Interviewer: The target is an ATP-binding protein from Chloroflexota, possibly a single domain of it: MYITQTRVFPGRFDSLAAISEFVARAAEAAGLDACAVYGVRMAVDEACSNIIEHAYGGEGRGDIECTCVIAGDGLTVTLRDHGRPFDPASVPEPDLYTCLENRKVGGLGVYFIRQLMDEVHFEFTSDSGNVLTMVRHREGPS

The starting minibinder is: NKEERNELKAKHLFKMFLRLMRDKKKVTREDFEEFLKFVRETFPDFDERIFELFEEEFERYLKR

Designer: Every structure and binding outcome here comes from computation, with nothing measured.

Interviewer: The first design changes the binder's Arg22 to Lys and Phe46 to His. What do the original residues touch?

Designer: Both sit in loops. Arg22 hydrogen-bonds to the backbone of target Leu16, rests against Leu16 and Ala17, and forms a salt bridge with Asp45. Phe46 lies against target Tyr111 and Phe112. Predicted affinity decreases, and the binder has no reliable placement. Lysine keeps the charge and histidine keeps a ring, but at least one seems an inadequate stand-in.

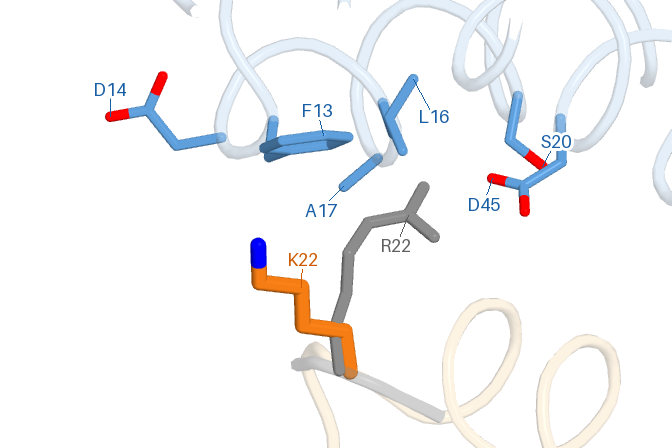
Arg22 to Lys near target Leu16, Ala17 and Asp45, with the old side chain gray, the new one orange and target residues blue. These views use one predicted model apiece and draw its polar contacts as dashes; only those that persist from model to model count as bonds in the text.

Interviewer: What about Phe46 to Ser alone, at that same aromatic patch?

Designer: The modelled interaction gets weaker. Ser46 makes no consistent contact. Binder Leu8 picks up target Leu100, but binder Met16 and Phe43 lose target Met42 and Leu116, respectively. A small polar side chain probably cannot cover the target's rings.

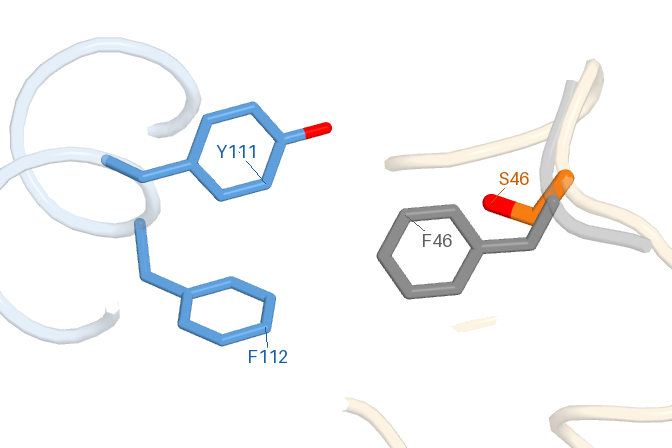
Phe46 to Ser beside target Tyr111 and Phe112.

Interviewer: And Arg19 to Thr with Phe35 to Leu?

Designer: Arg19, in the binder's first helix, forms salt bridges with target Asp45 and Glu46 and touches Leu16. Phe35, in the second helix, meets target Tyr38 and Met42. Predicted affinity decreases sharply, leaving the binding position uncertain. Losing the charge pairing, the aromatic surface or both could explain it.

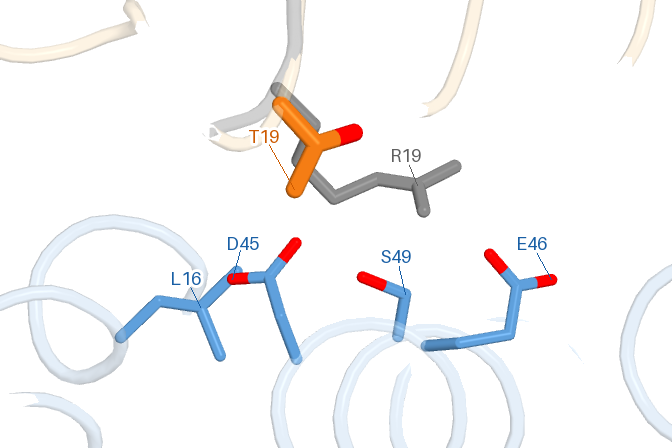
Arg19 to Thr, overlaid on the earlier pose, near target Leu16, Asp45 and Glu46.

Interviewer: How does His12 to Gln with Phe43 to Thr fare?

Designer: His12, in the first helix, hydrogen-bonds to target Glu46 and touches Leu108 and Phe112. Phe43, in a loop, nestles against target Phe112, Gln115 and Leu116. The modelled interaction gets much weaker, with no dependable arrangement. Both substitutions remove rings from around target Phe112, which may leave it poorly covered.

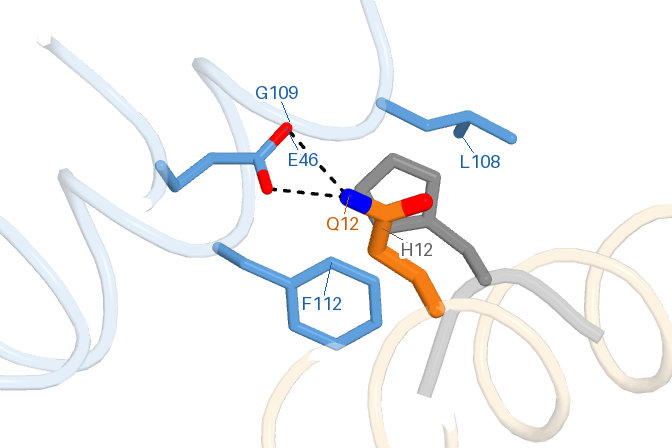
His12 to Gln near target Glu46, Leu108 and Phe112.

Interviewer: Suppose the only substitution is Phe43 to Asn, facing those same neighbors.

Designer: There is a large decrease in predicted affinity, and no trustworthy pose. Position 43 therefore matters by itself. A polar amide is probably a poor partner for the greasy surface of target Phe112 and Leu116.

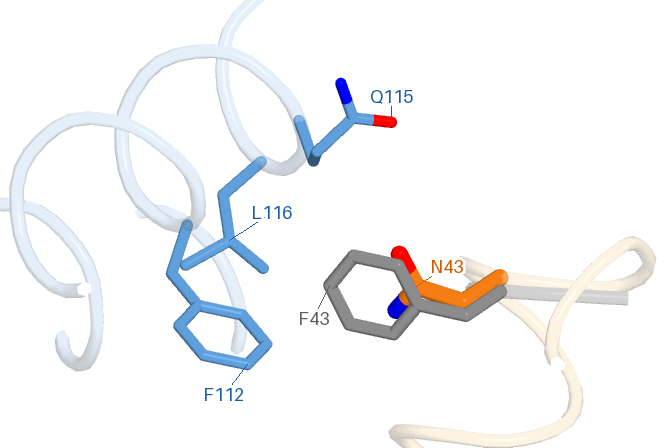
Phe43 to Asn, overlaid on the earlier pose, near target Phe112, Gln115 and Leu116.

Interviewer: What happens with Leu13 to Asn and Arg22 to Pro?

Designer: Leu13, in the first helix, leans on target Phe112, while Arg22 holds target Leu16 and Asp45. The modelled interaction gets far weaker, and the binder's placement is unclear. Asparagine gives up a hydrophobic contact, and proline removes the charge and constrains the loop. Either could be responsible.

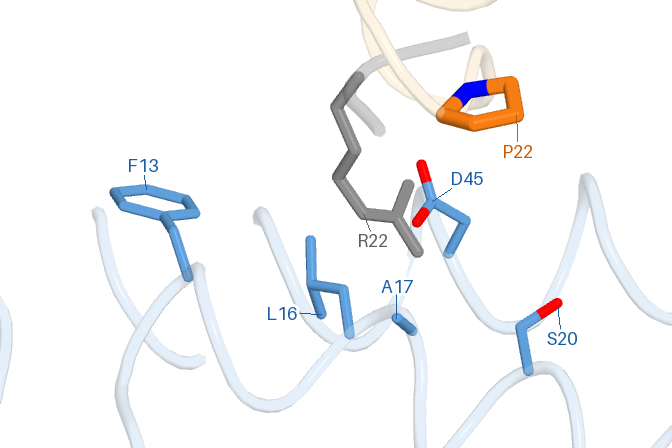
Arg22 to Pro, overlaid on the earlier pose, near target Leu16, Ala17 and Asp45.

Interviewer: Take Met21 to Ile together with Phe43 to Ser.

Designer: Met21, in the first helix, only grazes target Tyr38, whereas Phe43 covers the patch around target Phe112. Predicted affinity decreases, without a settled pose. Serine fits the pattern of polar residues faring poorly at 43, though the isoleucine's share is unknown.

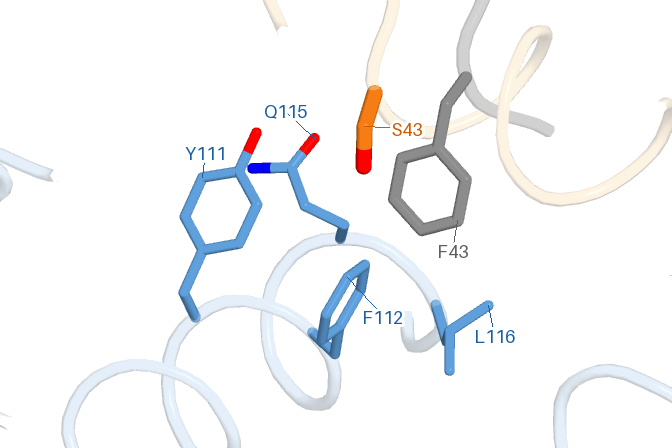
Phe43 to Ser near target Phe112, Gln115 and Leu116.

Interviewer: What about Arg22 to Glu with Phe35 to Leu?

Designer: Arg22 pairs with target Asp45, and Phe35 rests on target Tyr38 and Met42. Here the modelled interaction gets much weaker, and no convincing complex emerges. Glutamate would put like charges together, but the smaller side chain at 35 may also contribute.

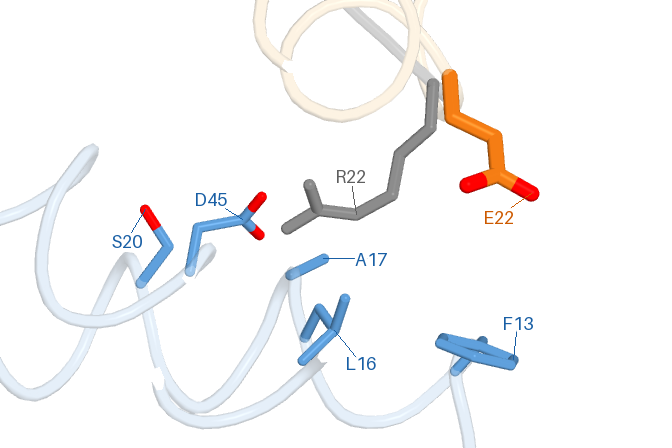
Arg22 to Glu, overlaid on the earlier pose, near target Leu16, Ala17 and Asp45.

Interviewer: And Arg19 to Asp by itself, where the arginine bridges to target Asp45 and Glu46?

Designer: Predicted affinity decreases, and the pose is uncertain. The likely cause is that a long positive side chain becomes a short negative one, facing an acidic patch.

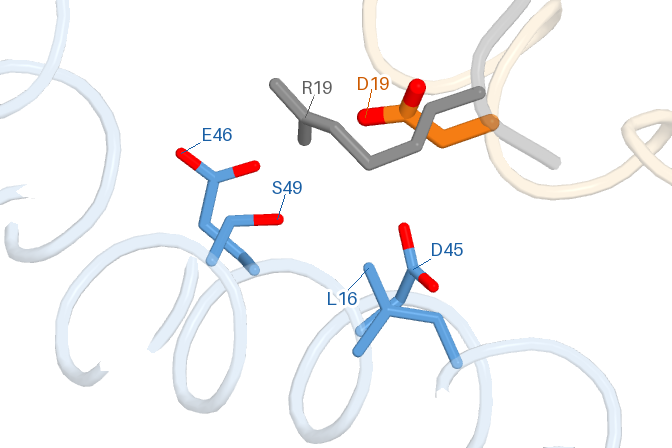
Arg19 to Asp near target Asp45 and Glu46.

Interviewer: The next design has His12 to Arg and Phe38 to Leu.

Designer: His12 sits by target Glu46, Leu108 and Phe112. Binder Phe38, in the second helix, spans target Cys35, Tyr38, Gly39, Met42 and Leu116. The modelled interaction gets far weaker, with no reliable placement. Arginine might fit poorly despite its complementary charge, or leucine might underfill the broad site under Phe38.

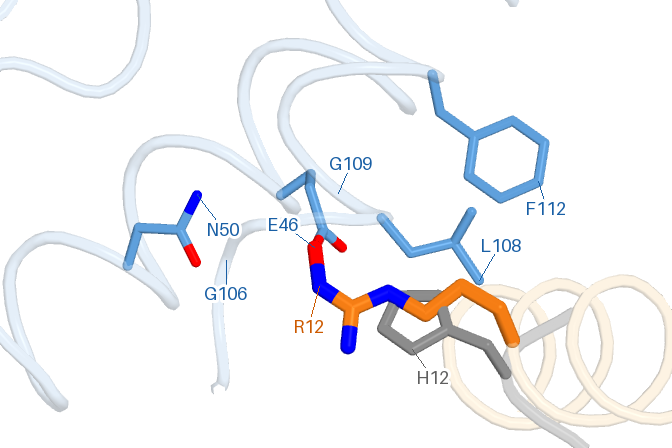
His12 to Arg near target Glu46, Leu108 and Phe112.

Interviewer: What does Glu41 to Asp do?

Designer: Glu41, in the second helix, just brushes target Cys35. Predicted affinity is essentially unchanged. Asp41 has no lasting contact, and binder Phe43 loses target Leu116. Shortening a peripheral side chain while keeping its charge apparently matters little.

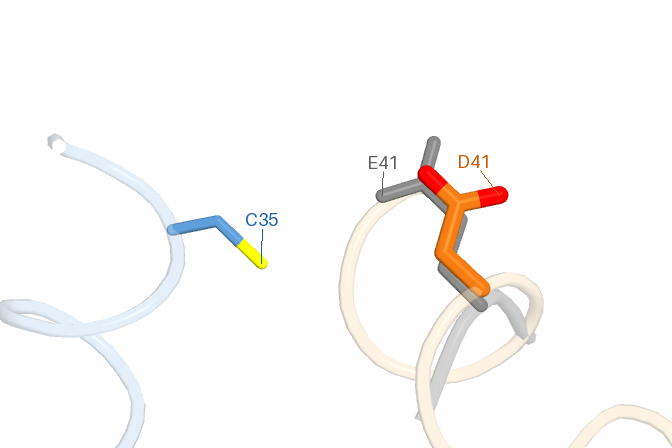
Glu41 to Asp near target Cys35.

Interviewer: How about Phe46 to Val, opposite target Tyr111 and Phe112?

Designer: That gives a weaker modelled interaction and an unresolved pose. Valine is hydrophobic, so greasiness alone seems insufficient. Together with the serine result, this suggests the site needs phenylalanine's reach or flat ring.

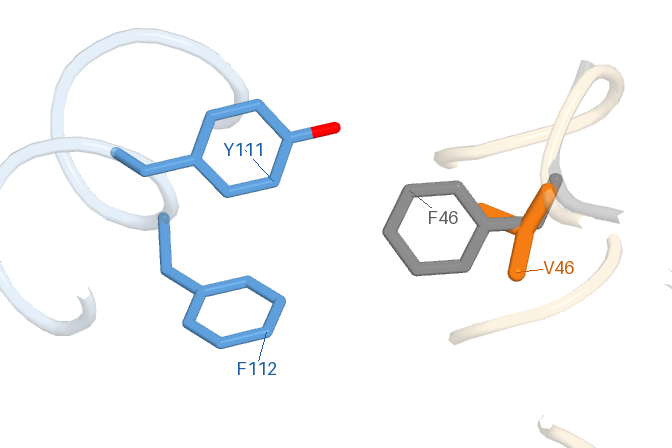
Phe46 to Val beside target Tyr111 and Phe112.

Interviewer: And His12 to Leu with Leu20 to Trp?

Designer: His12 has its hydrogen bond to target Glu46, and Leu20, in the first helix, lies against target Tyr38 and Met42. Predicted affinity decreases, and the binder cannot be placed with confidence. Leucine may fit less well than the histidine ring, or tryptophan may crowd its neighbors.

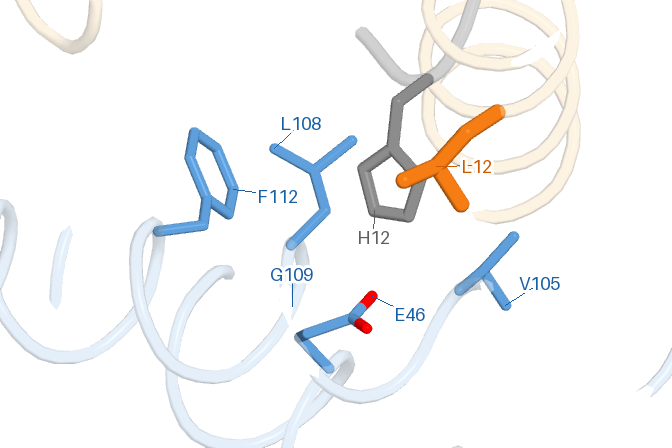
His12 to Leu near target Glu46, Leu108 and Phe112.

Interviewer: What if Arg19 to His comes with Leu20 to Asp?

Designer: These neighbors serve different surfaces: Arg19 the target's acidic pair, and Leu20 its Tyr38 and Met42. The modelled interaction gets weaker, with no clear pose. Histidine is shorter and mostly neutral, while aspartate brings charge to a nonpolar contact, so both are plausible causes.

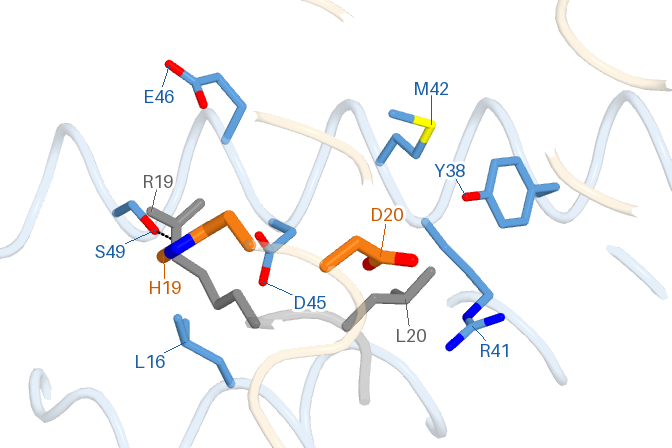
Arg19 to His and Leu20 to Asp near target Tyr38, Met42, Asp45 and Glu46.

Interviewer: Consider Arg19 to Leu with Arg22 to Lys.

Designer: Both arginines form salt bridges with target Asp45, and Arg19 also reaches Glu46. Predicted affinity decreases steeply, and the complex is poorly defined. A lone lysine probably cannot replace the charge and hydrogen bonding of both.

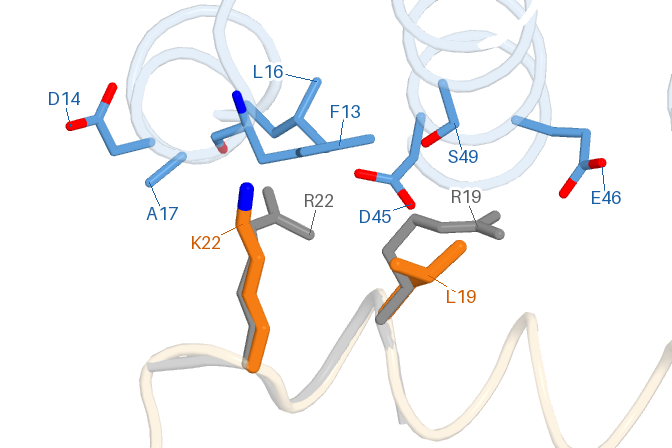
Arg19 to Leu and Arg22 to Lys, overlaid on the earlier pose, near target Leu16, Asp45 and Glu46.

Interviewer: What about Arg5 to Glu with Asp23 to Gln?

Designer: Arg5, early in the first helix, touches target Tyr97 and Leu100. Asp23, in a loop, skims target Ala17. The modelled interaction gets stronger, so this design replaces the starting one as the current lead. Glu5 keeps only Leu100, while Gln23 settles against Ala17. The longer, neutral glutamine may fit better there, but neither substitution is tested alone.

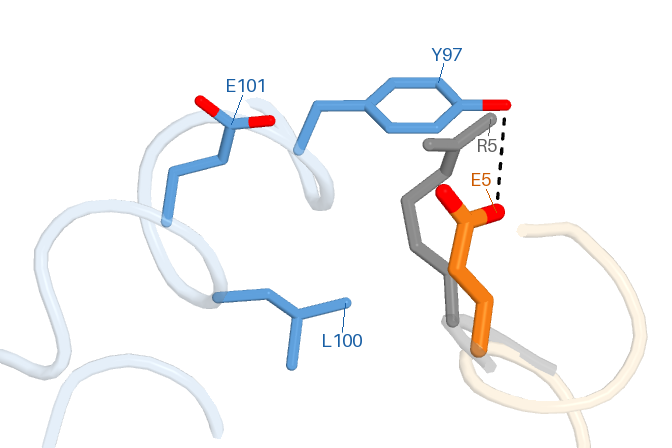
Arg5 to Glu near target Tyr97, Leu100 and Glu101.

Interviewer: On that lead, what do Val39 to Ala and Phe43 to Leu do?

Designer: Val39, in the second helix, has no regular target contact, and Phe43 touches target Phe112, Gln115 and Leu116. Predicted affinity increases greatly, and both substitutions join the current lead. Leu43 keeps the same partners, while Ala39 stays off the target. Binder Lys9 gains a hydrogen bond to target Tyr111, and binder Glu41 meets target Cys35. Binder Phe38 trades target Gly39, Met42 and Leu116 for Ala34. Leucine preserves the hydrophobic character that asparagine, serine and threonine lack, and the smaller pair may let the binder reseat. The credit cannot be divided.

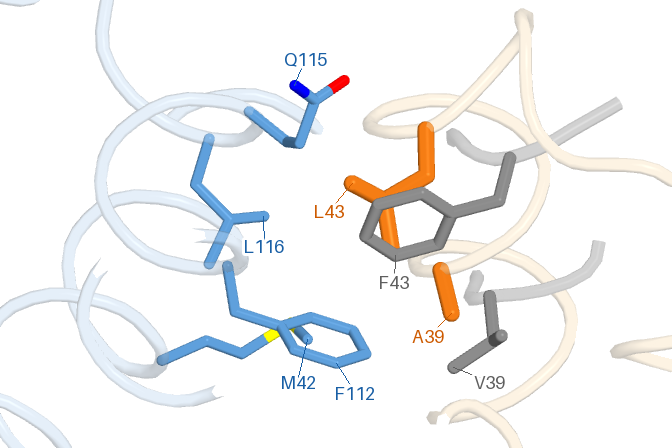
Phe43 to Leu and Val39 to Ala near target Met42, Phe112, Gln115 and Leu116.

Interviewer: Then Phe35 to Ile with Glu41 to Ile?

Designer: In the current lead, Phe35 touches target Tyr38 and Met42, and Glu41 touches target Cys35. The modelled interaction gets weaker, so neither is kept. Ile41 retains Cys35, but Ile35 reaches only Tyr38. Binder Glu34 gains a hydrogen bond to target Tyr38, while binder Leu20 loses target Asp45 and binder Thr42 loses a hydrogen bond to target Arg136. Reduced coverage at 35 may be the cause, in keeping with the leucine designs, though that position never changes alone.

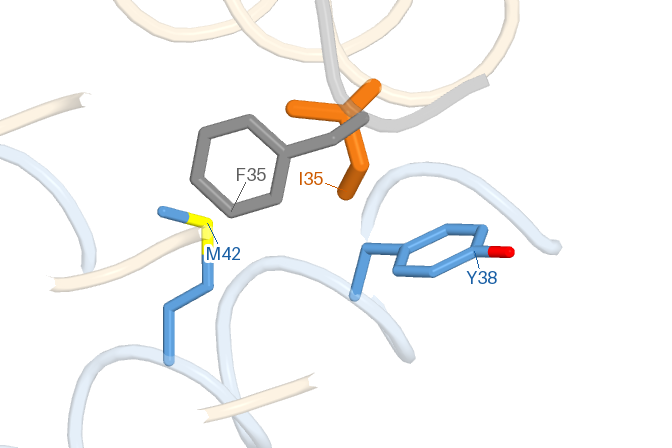
Phe35 to Ile near target Tyr38 and Met42.

Interviewer: And Leu8 to Ala?

Designer: Leu8, in the first helix, rests on target Leu100. Predicted affinity increases, making this the current lead. Ala8 has only a glancing contact with target Leu108. Binder Lys9 shifts from target Leu96 to Phe112, and binder Leu13 and Met16 gain target Met42 and Glu46, respectively. Binder His12 loses its hydrogen bond to target Glu46, and binder Arg19 loses target Ser49. Removing bulk may let the helix settle differently, though these mixed changes do not fully explain the gain.

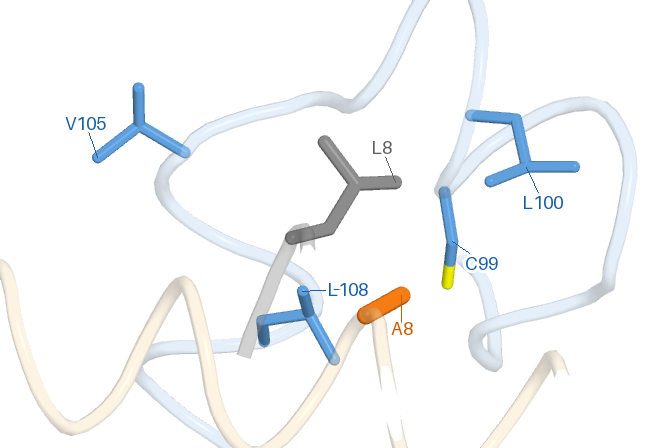
Leu8 to Ala near target Leu100 and Leu108.

Interviewer: Which design is best overall?

Designer: That one, carrying Arg5 to Glu, Leu8 to Ala, Asp23 to Gln, Val39 to Ala and Phe43 to Leu. Its interface is confidently modelled, and its predicted affinity is far above the start's.

Its sequence is: NKEEENEAKAKHLFKMFLRLMRQKKKVTREDFEEFLKFARETLPDFDERIFELFEEEFERYLKR

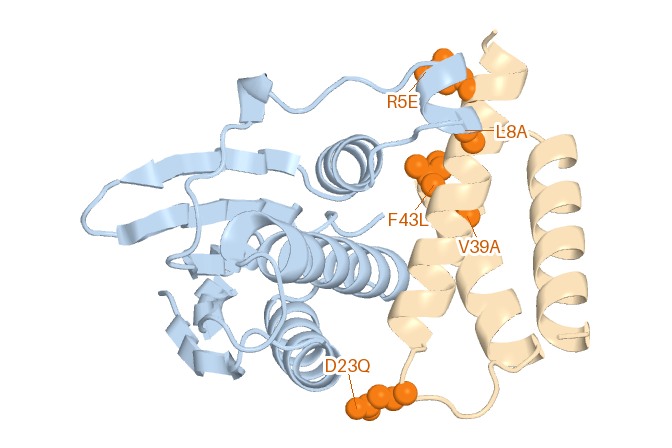
The final complex, with the target pale blue, the binder pale orange and the substituted side chains as orange spheres.

Interviewer: So what does this target want from a binder?

Designer: The predictions favor hydrophobic coverage beside positive charge. In the final model, binder Lys9, His12, Leu13, Met16 and Leu43 surround target Phe112, with Lys9 hydrogen-bonding to target Tyr111. Binder Leu20, Phe35 and Phe38 cover target Tyr38, and Phe38 again reaches target Met42 and Leu116. Binder Arg19 and Arg22 pair with target Glu46 and Asp45, respectively.

On the binder, they favor arginine at 19, a hydrophobic residue at 43, a small one at 8, and phenylalanine at 46, although that ring is not among the final model's main contacts. Keeping His12, Leu13, Leu20, Arg22, Phe35 and Phe38 also looks sensible, but that evidence comes from paired substitutions. The changes to avoid are negative charge facing the target's acidic pair, polar residues at 43 and small side chains at 46.